# Side-chain replacements in a nanobody against NlpE

The target was copper resistance protein NlpE from Pasteurellaceae, possibly a single domain of it: MKKLTLIALATILSACSMLQQKTVSGTYQGTLPCADCEKIEAKLELNNDGTYQYSTIYHKNKEQHPFIEKGTYSWDANKSGVIRLINSDNIAIKVADTYAEFCDASGNTINSKKLNYKLQKVVQ

The binder began as this nanobody: QLQLVESGGGLVQAGGSMRLSCAASRNIGPYSIGWHRQAPGKQRELVAKIFRGITDYADSVKGRFTISRDNTKNTVYLQMNSLKVEDTAVYYCAAVYLDPDSTYWGQGTQVTVSS

A model of the two together, with the target as the first chain:
């Protein structure tokens, strides 16, 4: 009884940890607003080992400018559900079950009626 | 929090040259960095901007001004050549990321071009 209870509790804690990692890890893509260009096509790959790849195509003056950034991410100390891309100028991203939402520099969501800062999680 | 500090302003003769610097407190790689200026009695205007090596200039400064970035020093420069009296203004460094309403501004540096 007590041993089965401890095993069940440990299994539940392990499942929660695995679900947390699965929720964060994945590929997120879409289009981001650009303050200084027409749009940003973005792909964010979050890996279980705490690494990322952030691939972007900036559309400016009818030209396309691709960039690839790699590094590690960590959880923000003060903002629940927010990660920081350490090697991409500490960019703040709120990660939910089905999307990754780009935040302002303080880690707050950018509430806009017309602009979308969410990348959708790819099912593949 | 991102902080921007301009330097290099002052008095210069028409036809002369001056270099402005904008030092950032953190890595600015993904930011668009620009120089704006505000002459007395005028609205603030964009002078030059640089985004990941892509540069844009106001028509009034093309061929005379050059913007550049040194990411290892977190610094953006404005080289100003063939200065004219109408270039007299307070020059501001600005940084913007995704939202144009979330622009970071420096305090400004005065550039005065004497005839």
């Amino acid at each position: 009884m007590k041993k089965l209870t401890l095993i069940a509790l440990a299994t539940i804690l392990s499942a929660c940890s695995m679900l947390q990692q699965k929720t964060v890890s994945g590929t997120y893509q879409g289009t981001l607003p650009c303050a200084d260009c027409e749009k940003i096509e973005a792909k964010l790959e979050l890996n279980n080992d705490g690494t990322y790849q952030y691939s972007t195509i900036y559309h400016k003056n009818k030209e396309q400018h691709p960039f690839i950034e790699k590094g590690t991410y960590s959880w923000d100390a003060n903002k629940s559900g927010v990660i920081r891309l350490i090697n991409s100028d500490n960019i703040a991203i709120k990660v939910a079950d089905t999307y990754a939402e780009f935040c302002d520099a303080s880690g707050n969501t950018i509430n806009s009626k017309k602009l979308n800062y969410k990348l959708q999680k790819v099912v593949q | 929090q991102l902080q921007l500090v301009e330097s290099g302003g002052g008095l210069v003769q028409a036809g002369g040259s001056m270099r402005l610097s904008c030092a950032a407190s953190r890595n600015i790689g993904p930011y668009s960095i620009g120089w704006h200026r505000q002459a007395p009695g005028k609205q603030r205007e964009l002078v030059a901007k640089i985004f990941r090596g892509i540069t844009d200039y106001a028509d009034s400064v093309k061929g005379r001004f050059t913007i550049s970035r040194d990411n290892t020093k977190n610094t953006v420069y404005l080289q100003m050549n063939s200065l004219k009296v109408e270039d007299t203004a307070v020059y501001y460094c600005a940084a913007v990321y995704l939202d144009p309403d979330s622009t970071y501004w420096g305090q400004g540096t005065q550039v005065t071009v004497s005839s």

Residues are numbered sequentially along each chain, not by an antibody convention. Every structure and binding effect described here was computed rather than measured.

The site on NlpE mixed charged residues (Asp36, Lys60, Glu69, Asp89) with aromatic and nonpolar ones (Ala35, Tyr58, Phe67, Ile91, Phe102, Ile110, Tyr117). Of the nanobody's three binding loops, CDR1 lay against Asp89, Ile91 and Asp36. CDR2 reached from Asp36 across the strands carrying Tyr58, Lys60, Phe67 and Glu69, and CDR3 covered the largely nonpolar remainder. Each design was made from, and compared with, the best one so far, called the baseline.

## Phenylalanine in place of Asn27, tyrosine in place of Pro100

The first design put phenylalanine in place of Asn27 in CDR1 and tyrosine in place of Pro100 in CDR3. The predicted outcome was a large loss of affinity. Asn27 had made a backbone hydrogen bond to target Asp89, and Pro100 had rested on target Ala35. The variant could not be placed reliably on NlpE. Added bulk or the loss of proline's rigidity may have mattered, but neither replacement was tested alone.

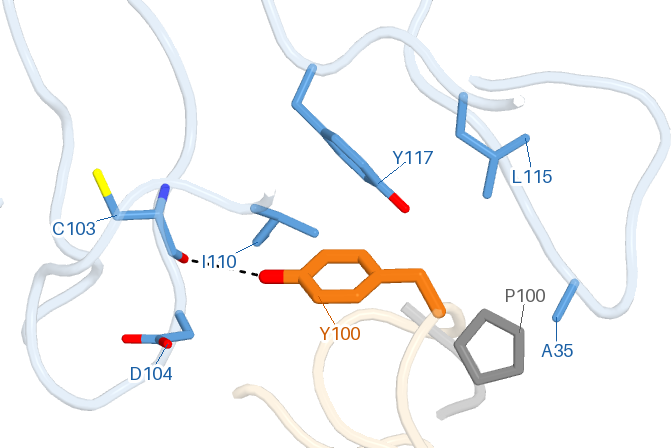
Tyrosine in place of Pro100 near target Ala35, Ile110 and Leu115, with the old side chain gray, the new one orange and target residues blue. Throughout, dashed lines are the polar contacts of just the one model drawn; the discussion ignores those that don't recur across predictions.

## Glutamate in place of Asp56

With glutamate in place of Asp56 in CDR2, predicted binding roughly paralleled the baseline, and aspartate was kept. Both acids formed a salt bridge with target Lys60, and the longer glutamate also hydrogen-bonded to target Asn61. The shared negative charge seemed to matter more than the extra reach.

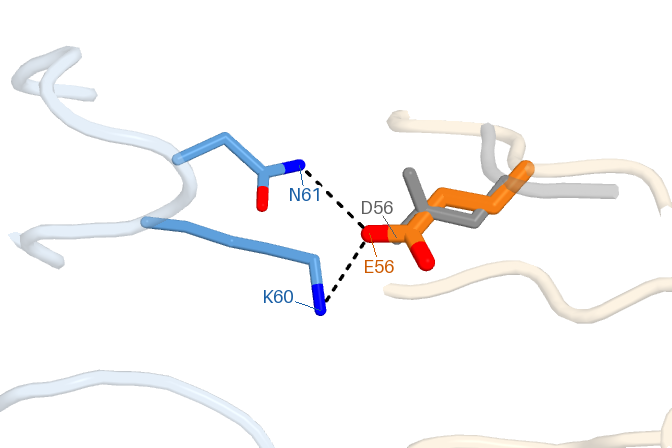
Glutamate in place of Asp56, beside target Lys60 and Asn61.

## Glutamate in place of Arg52

As a result of putting glutamate in place of Arg52 in CDR2, much predicted affinity was lost. Arginine had lain against target Tyr58 and Phe67 while forming a salt bridge with Glu69. No trustworthy arrangement emerged for the variant, but reversing the charge probably turned that attraction into repulsion, and a shorter side chain would cover less of the rings.

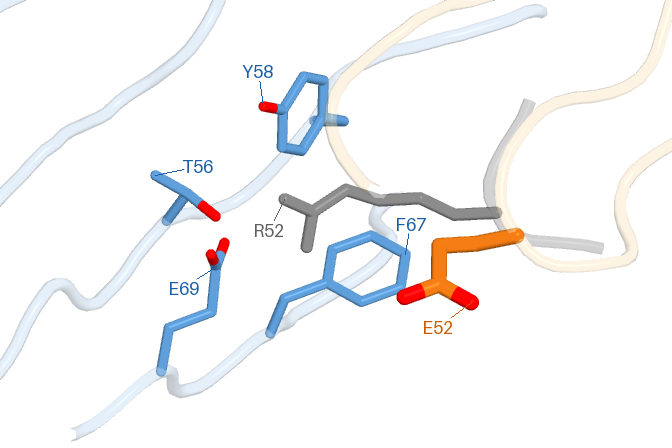
Glutamate in place of Arg52, laid onto the baseline's pose near target Tyr58, Phe67 and Glu69.

## Histidine in place of Tyr31, glycine in place of Phe51

Histidine in place of Tyr31 in CDR1, together with glycine in place of Phe51 in CDR2, was unfavorable for predicted binding. Tyr31 had leaned on target Asp89 and Phe51 on target Tyr58. Shrinking both side chains plausibly removed useful contact surface, although the new complex was too uncertain to show this or to divide the blame.

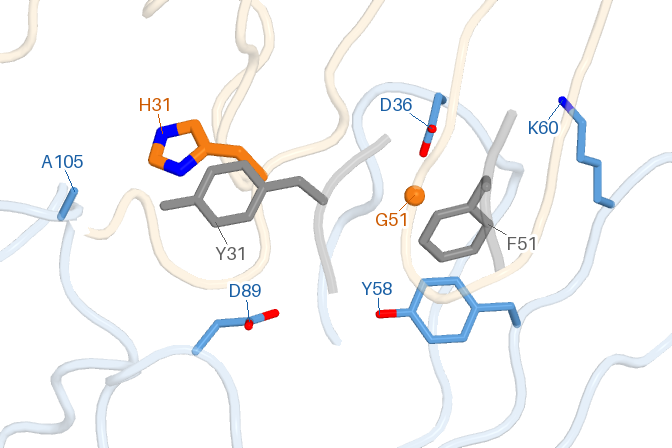
Histidine in place of Tyr31 and glycine in place of Phe51, with target Asp36, Tyr58 and Asp89.

## Glycine in place of Tyr97

For glycine in place of Tyr97 in CDR3, binding was expected to fall sharply. Tyrosine had sat against target Ile91, and the variant's contacts could not be assigned with confidence. Glycine offers no side chain and frees the backbone, so the loop may have lost support as well as surface.

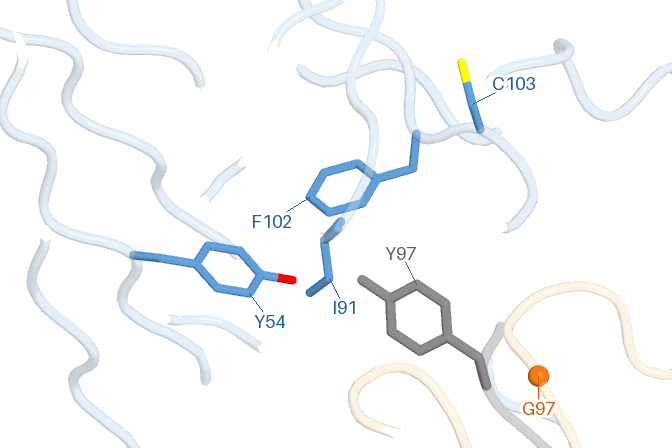
Glycine in place of Tyr97, near target Ile91, Phe102 and Cys103.

## Arginine in place of Ser32, phenylalanine in place of Pro100

This design combined arginine in place of Ser32 in CDR1 with phenylalanine in place of Pro100 in CDR3. The prediction was a large loss of affinity. Ser32 had nestled against target Asp36 and hydrogen-bonded to it, while Pro100 had met target Ala35. Arginine's charge might seem to suit an aspartate, but either large newcomer could have crowded the interface. Without a dependable structure, the cause remained open.

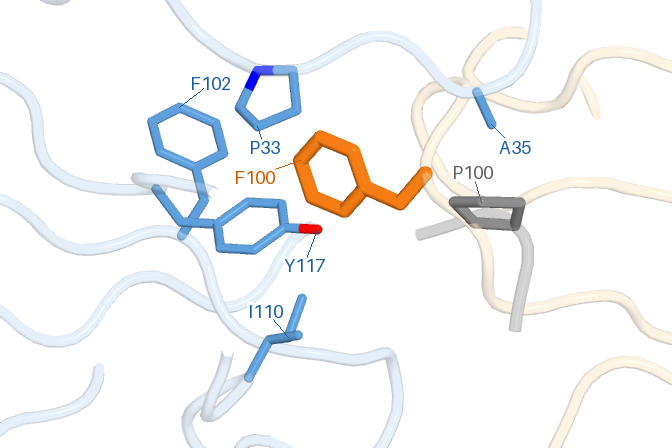
Phenylalanine in place of Pro100, laid onto the baseline's pose near target Pro33, Ala35 and Tyr117.

## Lysine in place of Asp99

The variant with lysine in place of Asp99 in CDR3 underperformed the baseline in predicted binding. Aspartate had touched target Ile110 without forming a salt bridge to NlpE, and lysine's position was uncertain. The contacts did not explain the loss.

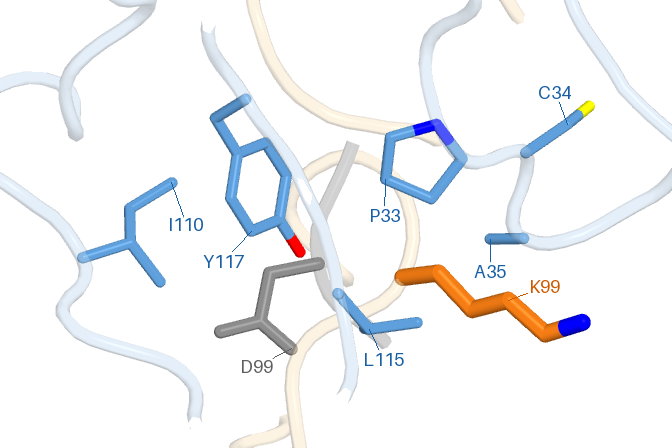
Lysine in place of Asp99, near target Ile110, Leu115 and Tyr117.

## Histidine in place of Tyr31

With histidine in place of Tyr31 as the only replacement, predicted affinity was lost. Tyrosine had rested on target Asp89, whereas histidine kept no consistent contact with NlpE, perhaps because its smaller ring fell short. This CDR1 replacement could therefore have contributed to the earlier loss alongside Gly51. The starting nanobody remained the baseline.

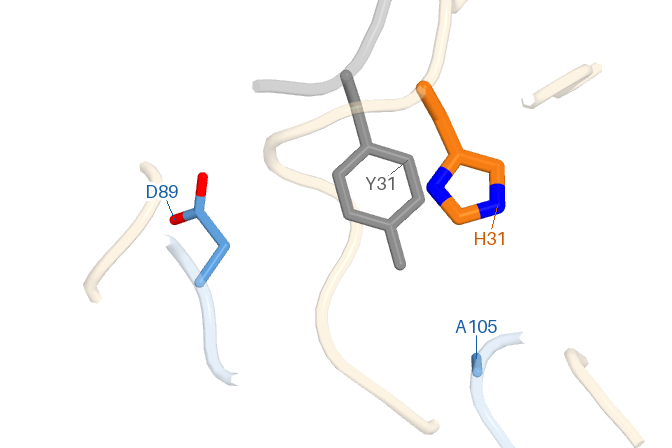
Histidine in place of Tyr31, with target Asp89 and Ala105.

## Phenylalanine in place of Arg52, isoleucine in place of Pro100

Phenylalanine in place of Arg52 in CDR2, paired with isoleucine in place of Pro100 in CDR3, was strongly unfavorable for predicted binding. The variant had no convincing placement. Phenylalanine might suit target Tyr58 and Phe67, but it could not reproduce arginine's salt bridge with Glu69. Isoleucine, meanwhile, removed proline's backbone constraint beside target Ala35. Either change could have been responsible.

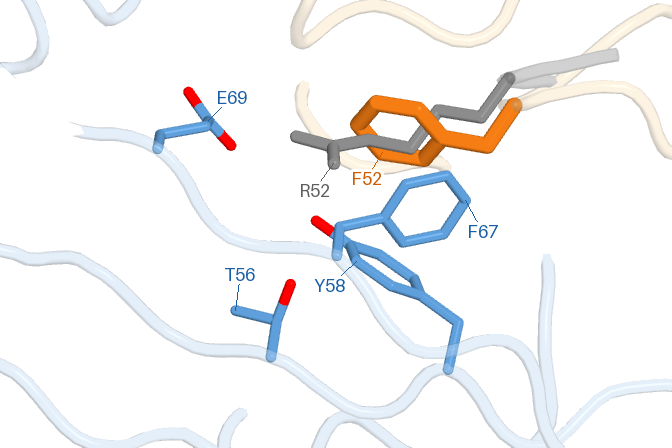
Phenylalanine in place of Arg52, laid onto the baseline's pose near target Tyr58, Phe67 and Glu69.

## Leucine in place of Phe51

For leucine in place of Phe51 in CDR2, binding was expected to rise substantially, and this design became the baseline. Phenylalanine had contacted target Tyr58, while leucine reached both Tyr58 and Asp36. Over in CDR3, Pro100 gained contact with target Leu115. A branched, flexible side chain probably fitted this spot better than a flat ring, letting other parts of the nanobody settle closer.

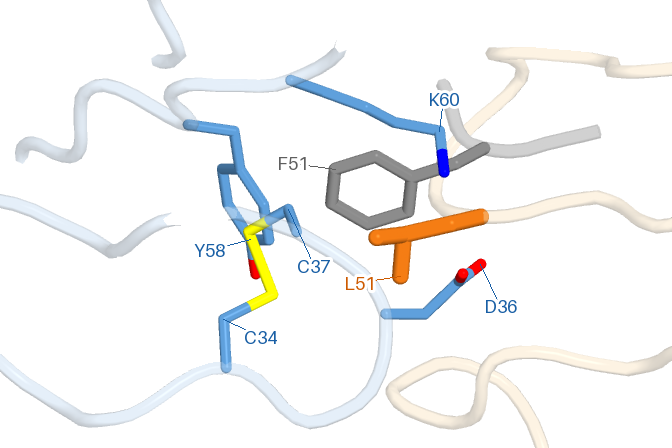
Leucine in place of Phe51, among target Asp36, Cys37 and Tyr58.

## Phenylalanine in place of Tyr97

The next design kept Leu51 and put phenylalanine in place of Tyr97 in CDR3. Its predicted outcome was a large loss of affinity. In this baseline, tyrosine had only grazed target Ala35, Ile91, Phe102 and Cys103. Phenylalanine settled on Ile91, but binder Asp56 lost a hydrogen bond to target Asn61, and binder Leu98 parted from target Ile110. The missing hydroxyl may have helped position the loop, though the local contacts did not explain so large an effect.

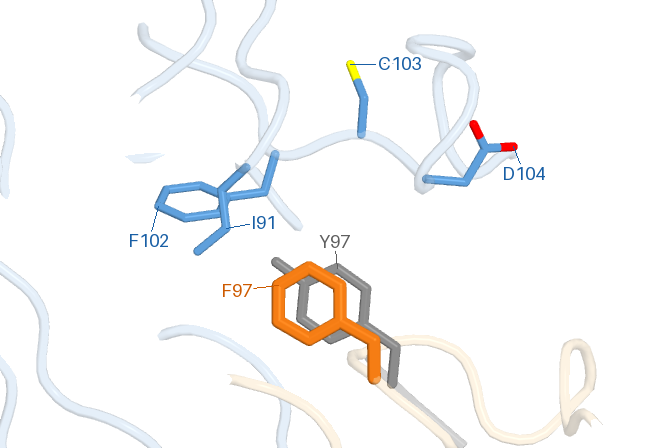
Phenylalanine in place of Tyr97, near target Ile91, Phe102 and Cys103.

## Glycine in place of Asp99

With glycine in place of Asp99 in CDR3, modelled binding fell short of the baseline. Aspartate's contact with target Ile110 gave way to a backbone hydrogen bond to target Tyr117. Binder Leu98 lost its own bond to Tyr117 and its contact with Ile110, and binder Asp56 lost its bond to target Asn61.

There were gains too: binder Asn27 and Leu98 hydrogen-bonded to the backbones of target Asp89 and Ala35, respectively, and binder Leu51 reached target Cys37. These evidently did not compensate. Since lysine had also fared worse, aspartate may have helped shape the loop, and it was retained.

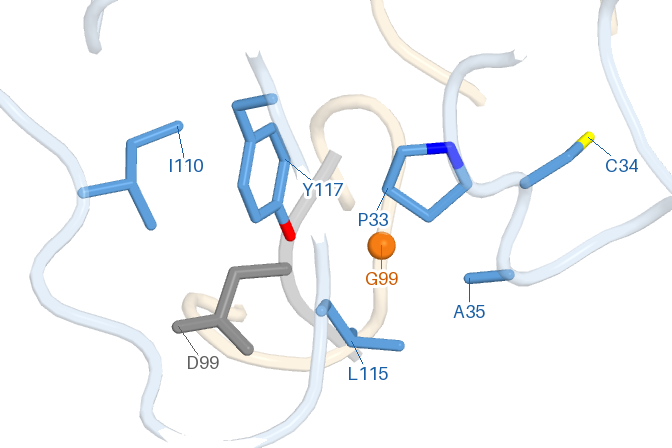
Glycine in place of Asp99, near target Ala35, Ile110 and Tyr117.

## Leucine in place of Pro30

As a result of putting leucine in place of Pro30 in CDR1, predicted affinity was gained, and Leu30 joined Leu51 in the baseline. Leucine preserved proline's contacts with target Asp89 and Ile91, extended to Ser88, and made a backbone hydrogen bond to Asp89. Its longer side chain and its backbone NH, which proline lacks, may both have helped.

Elsewhere, binder Gln1 hydrogen-bonded to target Ser106, and binder Arg26 to the backbone of target Asp89. Against that, Arg26 approached the similarly charged target Arg84, and binder Leu98 lost its contact with target Ile110 and its backbone bond to Tyr117.

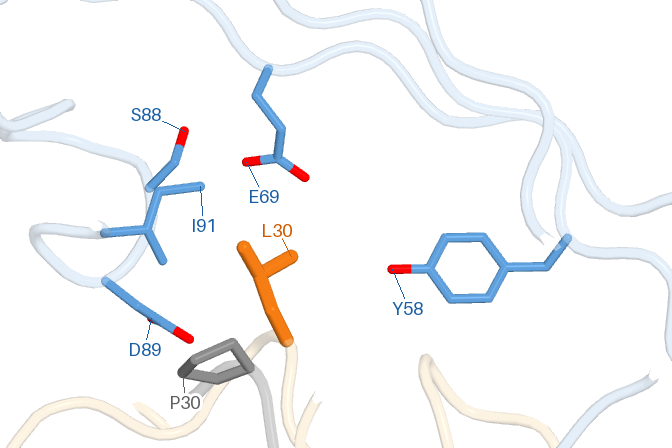
Leucine in place of Pro30, beside target Ser88, Asp89 and Ile91.

## Serine in place of Gly29, threonine in place of Gly53

Serine in place of Gly29 in CDR1, with threonine in place of Gly53 in CDR2, was favorable for predicted binding, and both were carried forward. Serine kept glycine's backbone hydrogen bond to target Asp89 and added a side-chain bond, a natural pairing of hydroxyl and carboxylate. Threonine just brushed target Phe67, where glycine had made no lasting contact. Binder Leu98 also recovered its backbone bond to target Tyr117. Serine offered the more visible explanation, but neither replacement was isolated.

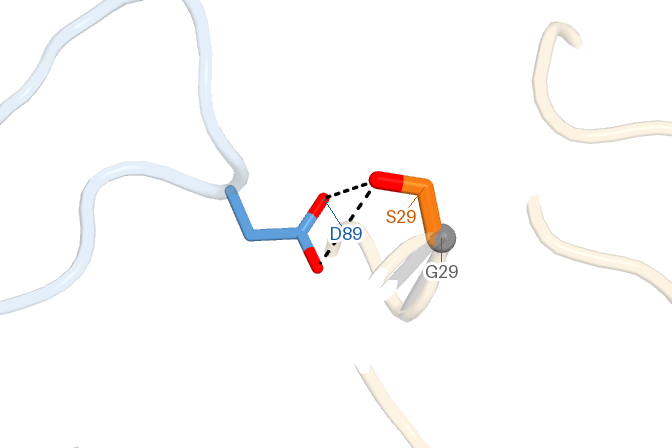
Serine in place of Gly29, beside target Asp89.

## Phenylalanine in place of Leu51

For phenylalanine in place of Leu51, restoring the original CDR2 residue, binding was expected to fall steeply, so leucine stayed. It had been touching target Asp36, Cys37 and Tyr58, whereas the ring met only Tyr58. Neighboring binder Arg52 lost both its packing and its hydrogen bond with Tyr58, and binder Leu98 lost its backbone bond to target Tyr117. The reversal supported the inference that shape mattered more than size here.

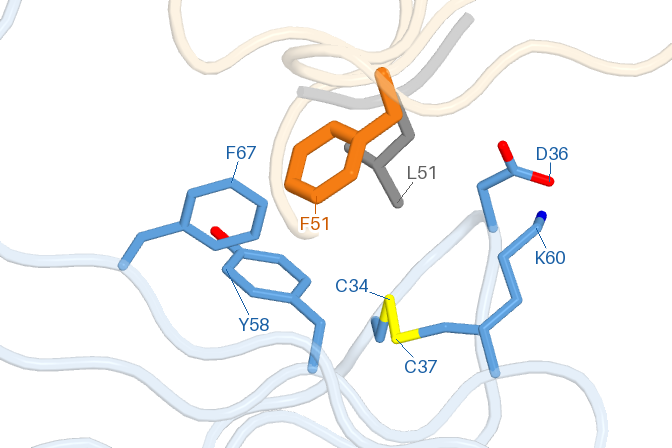
Phenylalanine in place of Leu51, among target Asp36, Cys37 and Tyr58.

## Valine in place of Ile54

Valine in place of Ile54 in CDR2 brought essentially no predicted change in affinity, and isoleucine was kept. Both lay against target Lys60 and His65, and in the variant binder Leu51 also touched Lys60. Isoleucine's extra carbon appeared dispensable.

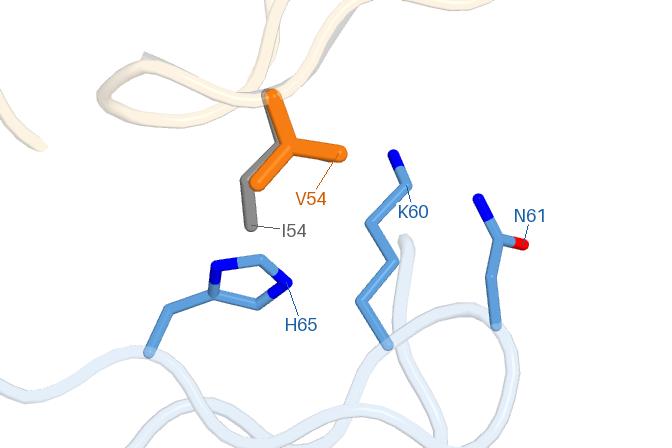
Valine in place of Ile54, beside target Lys60, Asn61 and His65.

## What NlpE wants from a binder

The best design carried Ser29, Leu30, Leu51 and Thr53. It had a confidently modelled interface and was predicted to bind far better than the starting nanobody.

Its sequence was: QLQLVESGGGLVQAGGSMRLSCAASRNISLYSIGWHRQAPGKQRELVAKILRTITDYADSVKGRFTISRDNTKNTVYLQMNSLKVEDTAVYYCAAVYLDPDSTYWGQGTQVTVSS

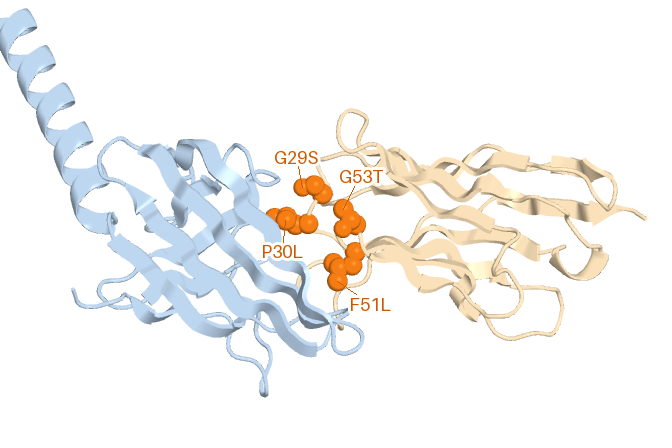
The whole final complex, with NlpE pale blue, the nanobody pale orange and the side chains that differ from the start as orange spheres.

In CDR1, the predictions favored hydrogen bonding to target Asp89, with leucine at binder position 30 spanning target Ser88, Asp89 and Ile91. They preferred tyrosine to histidine at position 31, and supported Ser29 as a pair with CDR2's Thr53. The small, polar Ser32 remained bonded to target Asp36.

In CDR2, they strongly favored leucine over phenylalanine at position 51, against target Asp36, Cys37 and Tyr58, and arginine at 52, covering target Tyr58 and Phe67 and pairing with Glu69. Near target Lys60 there was more latitude: isoleucine or valine served at binder position 54, and either acid at 56.

In CDR3, they favored keeping Tyr97, hydroxyl included, and Asp99, with Val96, Leu98 and Pro100 supplying nonpolar contact. The changes to avoid, by these predictions, were charge reversal at 52 or 99, glycine at 97 or 99, and phenylalanine at 51 or 97. Larger residues at 100 also warranted caution, although they were only ever tried alongside another replacement.